# Side-chain replacements in a minibinder against a Bacillus DUF2513 domain-containing protein

Target, a DUF2513 domain-containing protein from Bacillus (possibly one domain of it): MEKLTIKEQVVLAYYVQYYLGNDPNIMAELHEILTEGMDTAAYETSLARLAEEGLLNGTDAIPLSPIENGGDKITQPMITNKGIMHIDNILDIQSYAVEGNKLSYIKNSILTNNLDLSVDVIAAFVKKAVEIN

Starting minibinder: SEELARLAEPAEFLYRLELALTRVYRRAEERFREKLRRTDDEEERERLRREFRELERFFREAKRAIRAERRRYRLLVMVARAEEKARRRQ

All structures and effects described here were computed, and none was measured experimentally.

## 1. p.Leu55Ala

Leu55, in the binder's second helix, lay against target Phe125, Lys128, Ala129 and Ile132. The replacement was predicted to be damaging. Alanine made no lasting contact, and the binder's first helix shifted its contacts toward target Val119, Ala123 and Val126. A methyl group was probably too small to fill this space on its own.

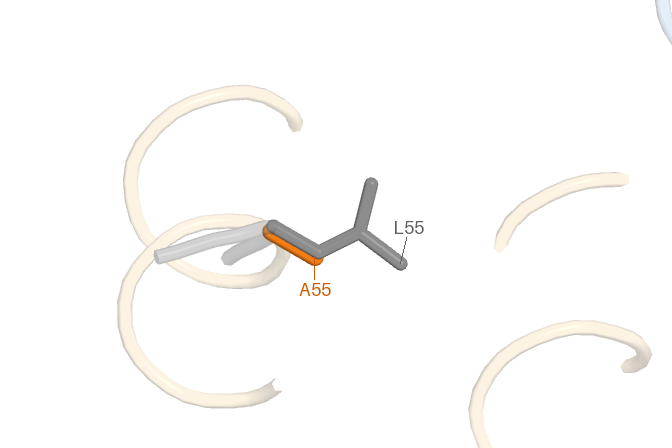
Site of p.Leu55Ala, with the old side chain gray and the new one orange; target residues, blue in close-ups, are too distant to be drawn here. In every panel, a dashed line is a polar contact in that particular model; some don't hold up in repeat predictions, and the text doesn't count them.

## 2. p.Phe59Leu + p.Ala65Tyr + p.Val79Ile + p.Ala82Lys

Binder Phe59 rested on target Phe125, Ala65 grazed Val121, Val79 met Ile106 and Lys107, and Ala82 met Leu20 and Leu103. This design ranked far worse than the start. It could not be placed reliably on the target, though a charged lysine between leucines was one plausible cause.

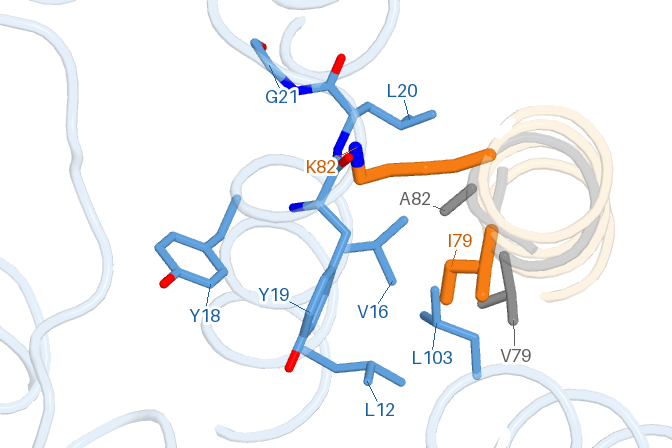
p.Val79Ile and p.Ala82Lys overlaid on the earlier pose, near target Val16, Leu20 and Leu103.

## 3. p.Glu61Trp + p.Leu75Ile

Binder Glu61 only brushed target Val121, while Leu75 sat against Ala13 and Ile33. Predicted affinity was lower, and the binding mode became uncertain. Either the bulky tryptophan or isoleucine's branch near the backbone may have disturbed the fit.

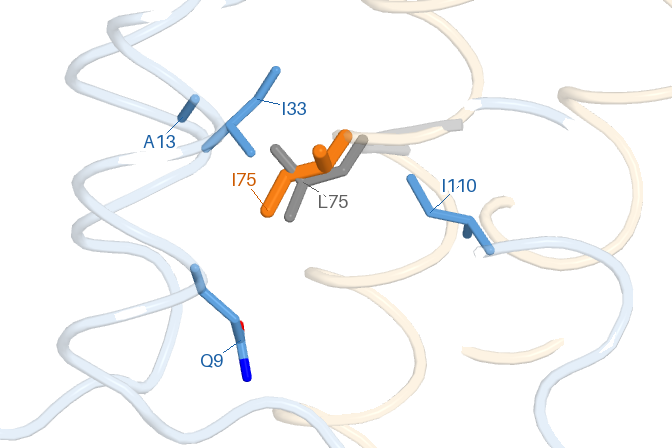
p.Leu75Ile beside target Gln9, Ala13, Ile33 and Ile110.

## 4. p.Glu69Asn

Binder Glu69 lay at the edge of a target loop, just reaching Leu117. The design ranked better and became the working design. Asparagine lightly touched target Asp116 and Leu117, and binder Arg87 gained a hydrogen bond to target Asn101. A short, neutral amide probably suited the acidic loop better than a long, charged side chain.

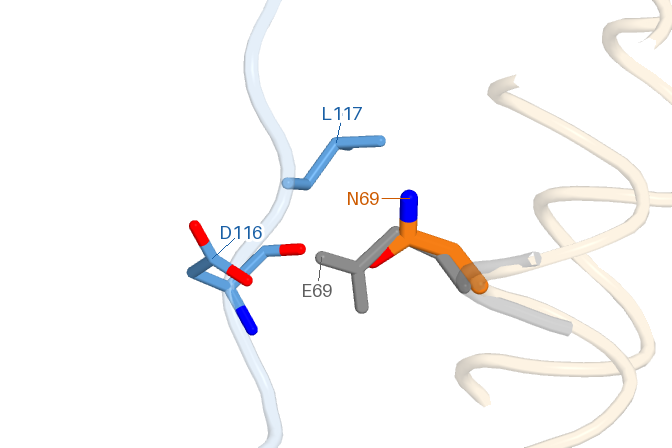
p.Glu69Asn beside target Asp116 and Leu117.

## 5. p.Arg70Asn + p.Arg71Asn + p.Leu75Asn + p.Arg89Trp

Binder Arg70 and Arg89 formed salt bridges with target Glu36 and Glu99, respectively. Arg71 hydrogen-bonded to target Gln9 and the Glu36 backbone and lay along Ile33, Leu34 and Met38, while binder Leu75 covered Gln9, Ala13 and Ile33. The combination was predicted to be severely damaging. No dependable pose emerged, perhaps because charge pairing and nonpolar packing were removed together.

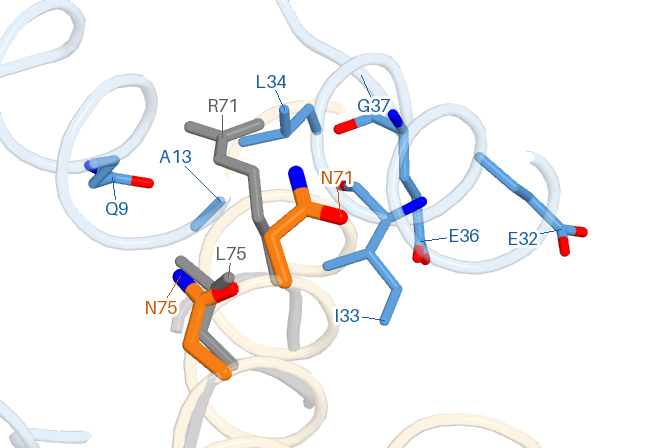
p.Arg71Asn and p.Leu75Asn overlaid on the earlier pose, near target Gln9, Ile33, Leu34 and Glu36.

## 6. p.Arg31Ser + p.Leu55Ala + p.Phe58Leu + p.Ala86Val

Binder Arg31 hydrogen-bonded to target Asn133, Leu55 and Phe58 shared the surface around Phe125 and Lys128, and Ala86 touched Glu99. Predicted affinity rose, making this the working design. Ser31 bonded to the target's Ile132 backbone, Leu58 kept phenylalanine's partners, and Val86 added target Tyr19 and Leu103. Ala55 made only faint contact, but binder Ala28 now met target Ala129. Since p.Leu55Ala was unfavorable alone, its companions presumably compensated or changed the fit around it.

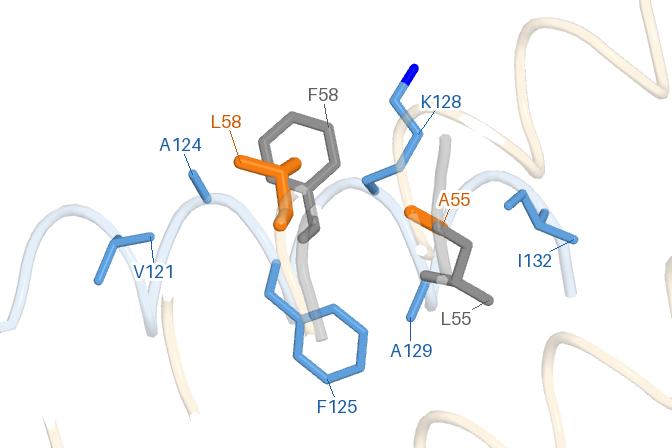
p.Phe58Leu and p.Leu55Ala facing target Ala124, Phe125, Lys128 and Ile132.

## 7. p.Glu54Pro + p.Leu58Phe + p.Arg71Phe

Binder Glu54 leaned on target Lys128, Leu58 covered Ala124, Phe125 and Lys128, and Arg71 bonded to Gln9 and the Glu36 backbone. The result ranked worse than the working design. Pro54 lost contact, Phe58 retained only target Phe125, and Phe71 kept the packing without the hydrogen bonds. Proline may also have distorted the helix.

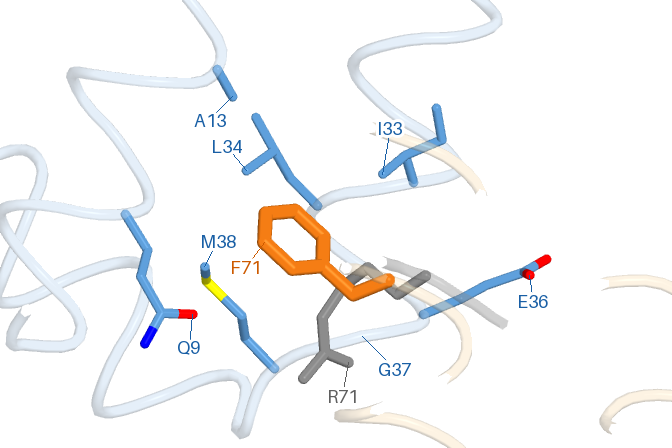
p.Arg71Phe among target Gln9, Ile33, Leu34 and Met38.

## 8. p.Arg74Glu + p.Arg87Asn

Binder Arg74 paired with target Glu32 and Glu36, and Arg87 hydrogen-bonded to Asn101, Ser104 and the Gly100 backbone. Predicted affinity fell sharply. Glu74 still touched target Ile33 but put a negative charge beside Glu36, and Asn87 scarcely reached Gly100. Turning attraction into repulsion probably contributed, alongside the lost hydrogen bonds.

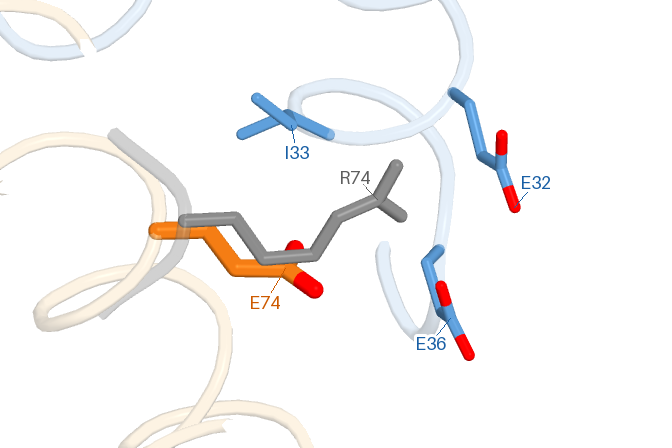
p.Arg74Glu facing target Glu32, Ile33 and Glu36.

## 9. p.Arg27Thr + p.Gln90Arg

Binder Arg27 skimmed target Asn133, and the terminal Gln90 skimmed Val98, Glu99 and Gly100. The pair was predicted to be tolerated, with essentially unchanged rank, and was not retained. Thr27 remained marginal and Arg90 found no stable partner, suggesting that these peripheral positions mattered little.

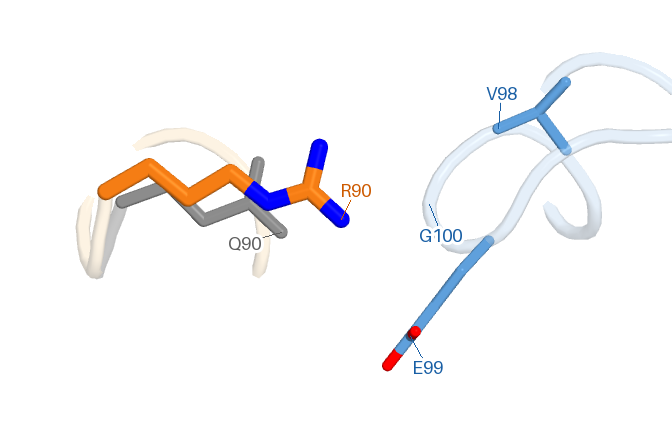
p.Gln90Arg near target Val98, Glu99 and Gly100.

## 10. p.Arg74Lys + p.Leu76Glu + p.Gln90Asn

Binder Arg74 bridged target Glu32 and Glu36, Leu76 nestled against Lys107, Ile110 and Leu111, and Gln90 was peripheral. This design ranked much worse. Lys74 kept the salt bridge to Glu36 but not Glu32, Glu76 touched only Lys107, and Asn90 made no lasting contact. The likely costs were lysine's narrower charge pairing and a carboxylate replacing hydrophobic packing.

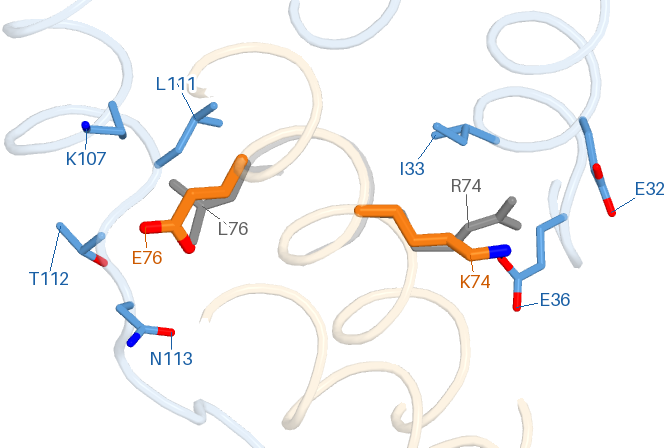
p.Leu76Glu and p.Arg74Lys with target Glu32, Glu36, Lys107 and Leu111.

## 11. p.Lys35Arg + p.Leu58His

Binder Lys35 bonded to the target's Ile132 backbone, and Leu58 lay on Ala124, Phe125 and Lys128. Predicted affinity was lower. Both new residues kept these partners, so the contacts offered little explanation; polar histidine may have suited the largely nonpolar patch less well.

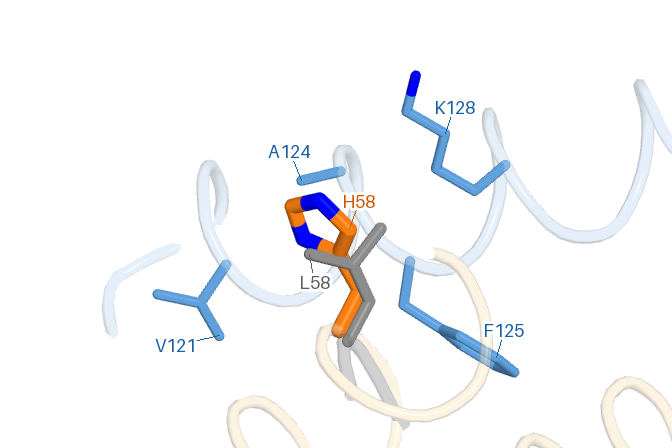
p.Leu58His against target Val121, Ala124, Phe125 and Lys128.

## 12. p.Tyr25Ile + p.Ser31His + p.Leu58Tyr + p.Met78Glu

Binder Tyr25 and Leu58 both contacted target Phe125, Ser31 bonded to the Ile132 backbone, and Met78 covered Glu29, Leu30 and Ile33. The set was predicted to be highly damaging. The complex could not be modelled with confidence. One suspect was Glu78, which would bring an acid beside target Glu29 and its nonpolar neighbors.

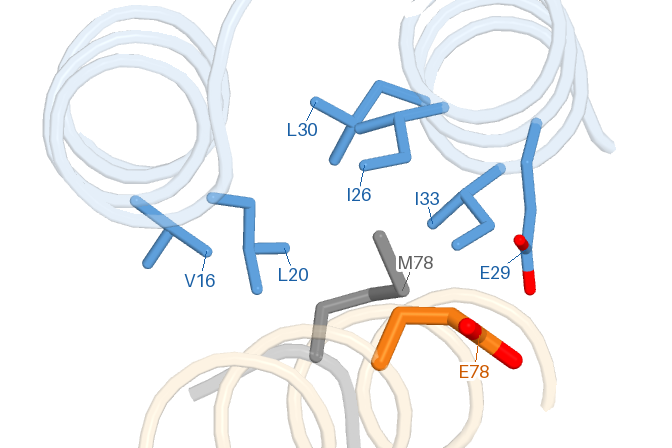
p.Met78Glu overlaid on the earlier pose, near target Glu29, Leu30 and Ile33.

## 13. p.Phe52Trp + p.Asn69Lys

Binder Phe52 hardly reached target Ile132, while Asn69 by now bonded to the Asp116 backbone and touched Leu117. The design ranked far worse. Yet Trp52 settled against Ile132, and Lys69 bonded to the backbone of both Leu115 and Asp116. These added contacts did not account for the decline, although binder Arg72 lost its bond to the target's Asn114 backbone.

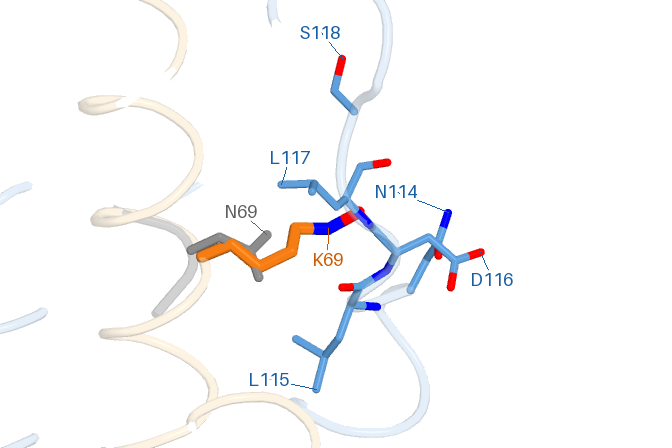
p.Asn69Lys along the target loop from Asn114 to Ser118.

## 14. p.Leu58Lys + p.Glu83Asp + p.Arg87Ala

Binder Leu58 occupied the target's Phe125 patch, Glu83 paired with Lys107 and bonded to Ser104, and Arg87 bonded around Asn101. Predicted affinity was much lower. Asp83 preserved the salt bridge, but Lys58 and Ala87 disengaged. The pose shifted, and binder Leu21 and Val24 left target Phe125, possibly because that patch accommodated a charge poorly.

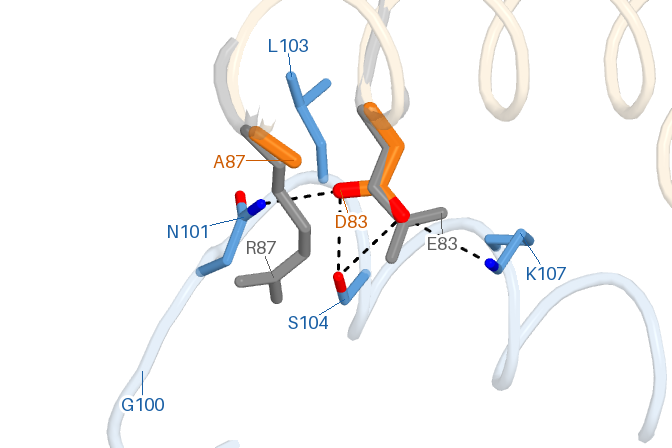
p.Glu83Asp and p.Arg87Ala near target Asn101, Ser104 and Lys107.

## 15. p.Tyr25Arg + p.Glu51Gln + p.Ala80His + p.Glu83Phe

Binder Tyr25 touched target Phe125, Glu51 paired with Lys128 close to Glu131, Ala80 grazed Lys107, and Glu83 engaged Leu103, Ser104 and Lys107. Together the replacements were predicted to be strongly damaging. Arg25 stayed on Phe125 and Gln51 met Ile132, but His80 and Phe83 had no stable contacts. Losing Glu83's salt bridge and hydrogen bond was a likely contributor.

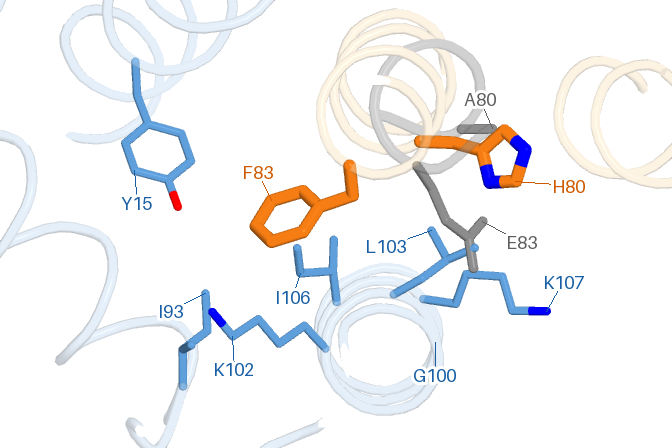
p.Glu83Phe and p.Ala80His with target Leu103, Ile106 and Lys107.

## 16. p.Glu51Ser + p.Arg72Leu

Binder Glu51 paired with target Lys128 but lay near Glu131, and Arg72 bonded to the Asn114 backbone but lay near Lys3. This design ranked better and took over as the working design. Ser51 hydrogen-bonded to Lys128, and Leu72 lightly touched target Leu4 and Ile110. Each replacement removed a like-charge pairing, which may have outweighed the interactions given up.

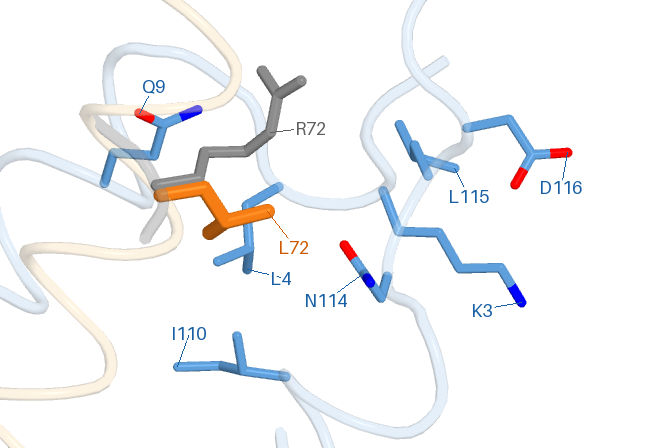
p.Arg72Leu near target Lys3, Leu4, Ile110 and Asn114.

## 17. p.Glu61Lys + p.Ala65Asn + p.Val79Thr

Binder Glu61 rested on target Val121, Ala65 brushed Leu117 and Val121, and Val79 sat among Val16, Leu103, Ile106 and Lys107. The combination was predicted to be advantageous and became the working design. Lys61 and Thr79 kept their predecessors' partners, while Asn65 hydrogen-bonded to target Ser118 and the backbone of Asp116 and Ser118. This anchoring of the loop was a plausible source of the gain, though it was not tested alone.

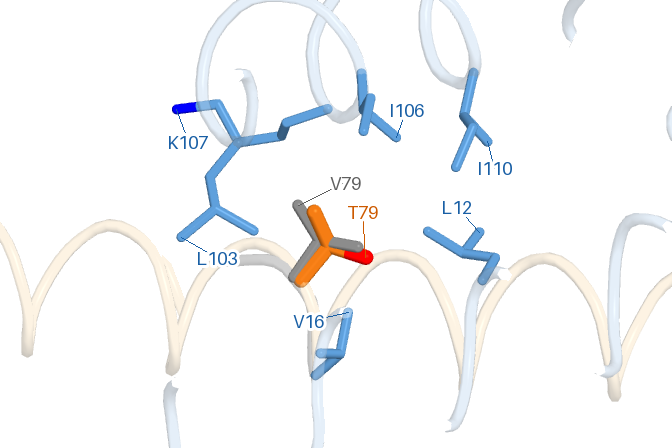
p.Val79Thr among target Val16, Leu103, Ile106 and Lys107.

## 18. p.Ile66Val + p.Leu72His + p.Thr79Val

Binder Ile66 contacted target Ile122, Leu72 now met Gln9, and Thr79 filled the site beside Val16 and Ile106. Predicted affinity dropped steeply, and no reliable pose remained. Earlier working designs had accommodated Val79, so the shortened residue 66 or the polar His72 seemed more likely responsible.

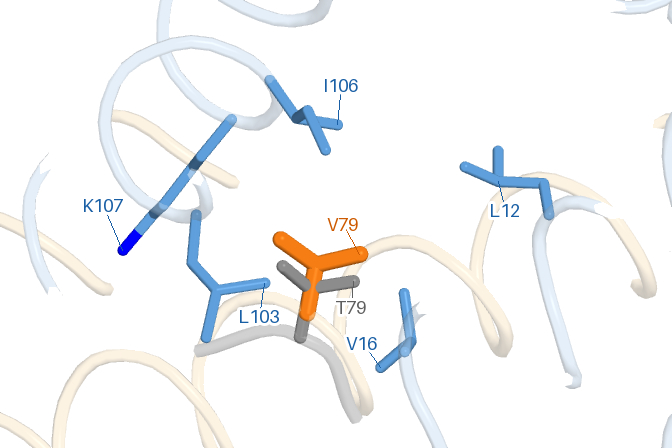
p.Thr79Val among target Leu12, Val16, Leu103, Ile106 and Lys107.

## What the predictions favored

Design 17 was the best overall, ranking far better than the start with a confidently predicted interface. It carried p.Arg31Ser + p.Glu51Ser + p.Leu55Ala + p.Phe58Leu + p.Glu61Lys + p.Ala65Asn + p.Glu69Asn + p.Arg72Leu + p.Val79Thr + p.Ala86Val.

Final sequence: SEELARLAEPAEFLYRLELALTRVYRRAEESFREKLRRTDDEEERERLRRSFREAERLFRKAKRNIRANRRLYRLLVMTARAEEKVRRRQ

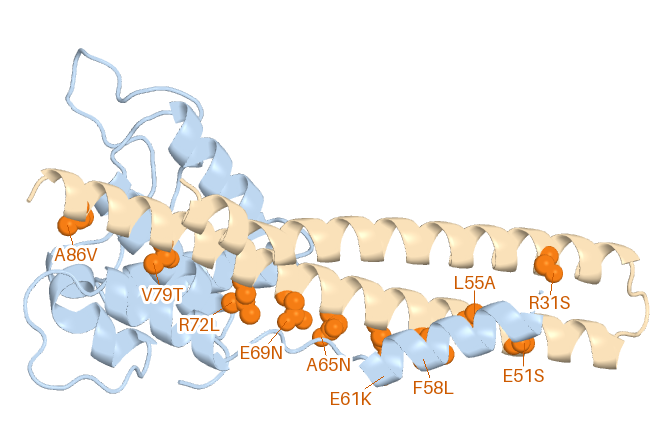
The final complex, with the target pale blue, the binder pale orange and side chains differing from the start as orange spheres.

The predictions favored nonpolar packing on two target surfaces. Binder Leu21, Val24, Tyr25, Leu58, Phe59 and Ile66 covered the helix bearing target Ile122 and Phe125. Binder Leu75, Leu76, Met78, Ala82 and Val86 lined the surface formed by target Ala13, Leu20, Ile33, Leu103 and Ile110, with a compact valine or threonine at binder position 79.

Around this packing, the models favored arginines at binder positions 70 and 74 opposite the target's Glu32–Glu36 patch, hydrogen bonding from binder Arg71, and an acid at position 83 opposite target Lys107. Short, neutral amides at binder positions 65 and 69 suited the target's Asp116–Ser118 loop.

Because most replacements came in groups, individual assignments remained tentative. The predictions argued against charged or polar residues at binder positions 58, 75, 76 and 78, proline within the second helix, like charges facing each other, and shrinking a packing residue without compensation nearby.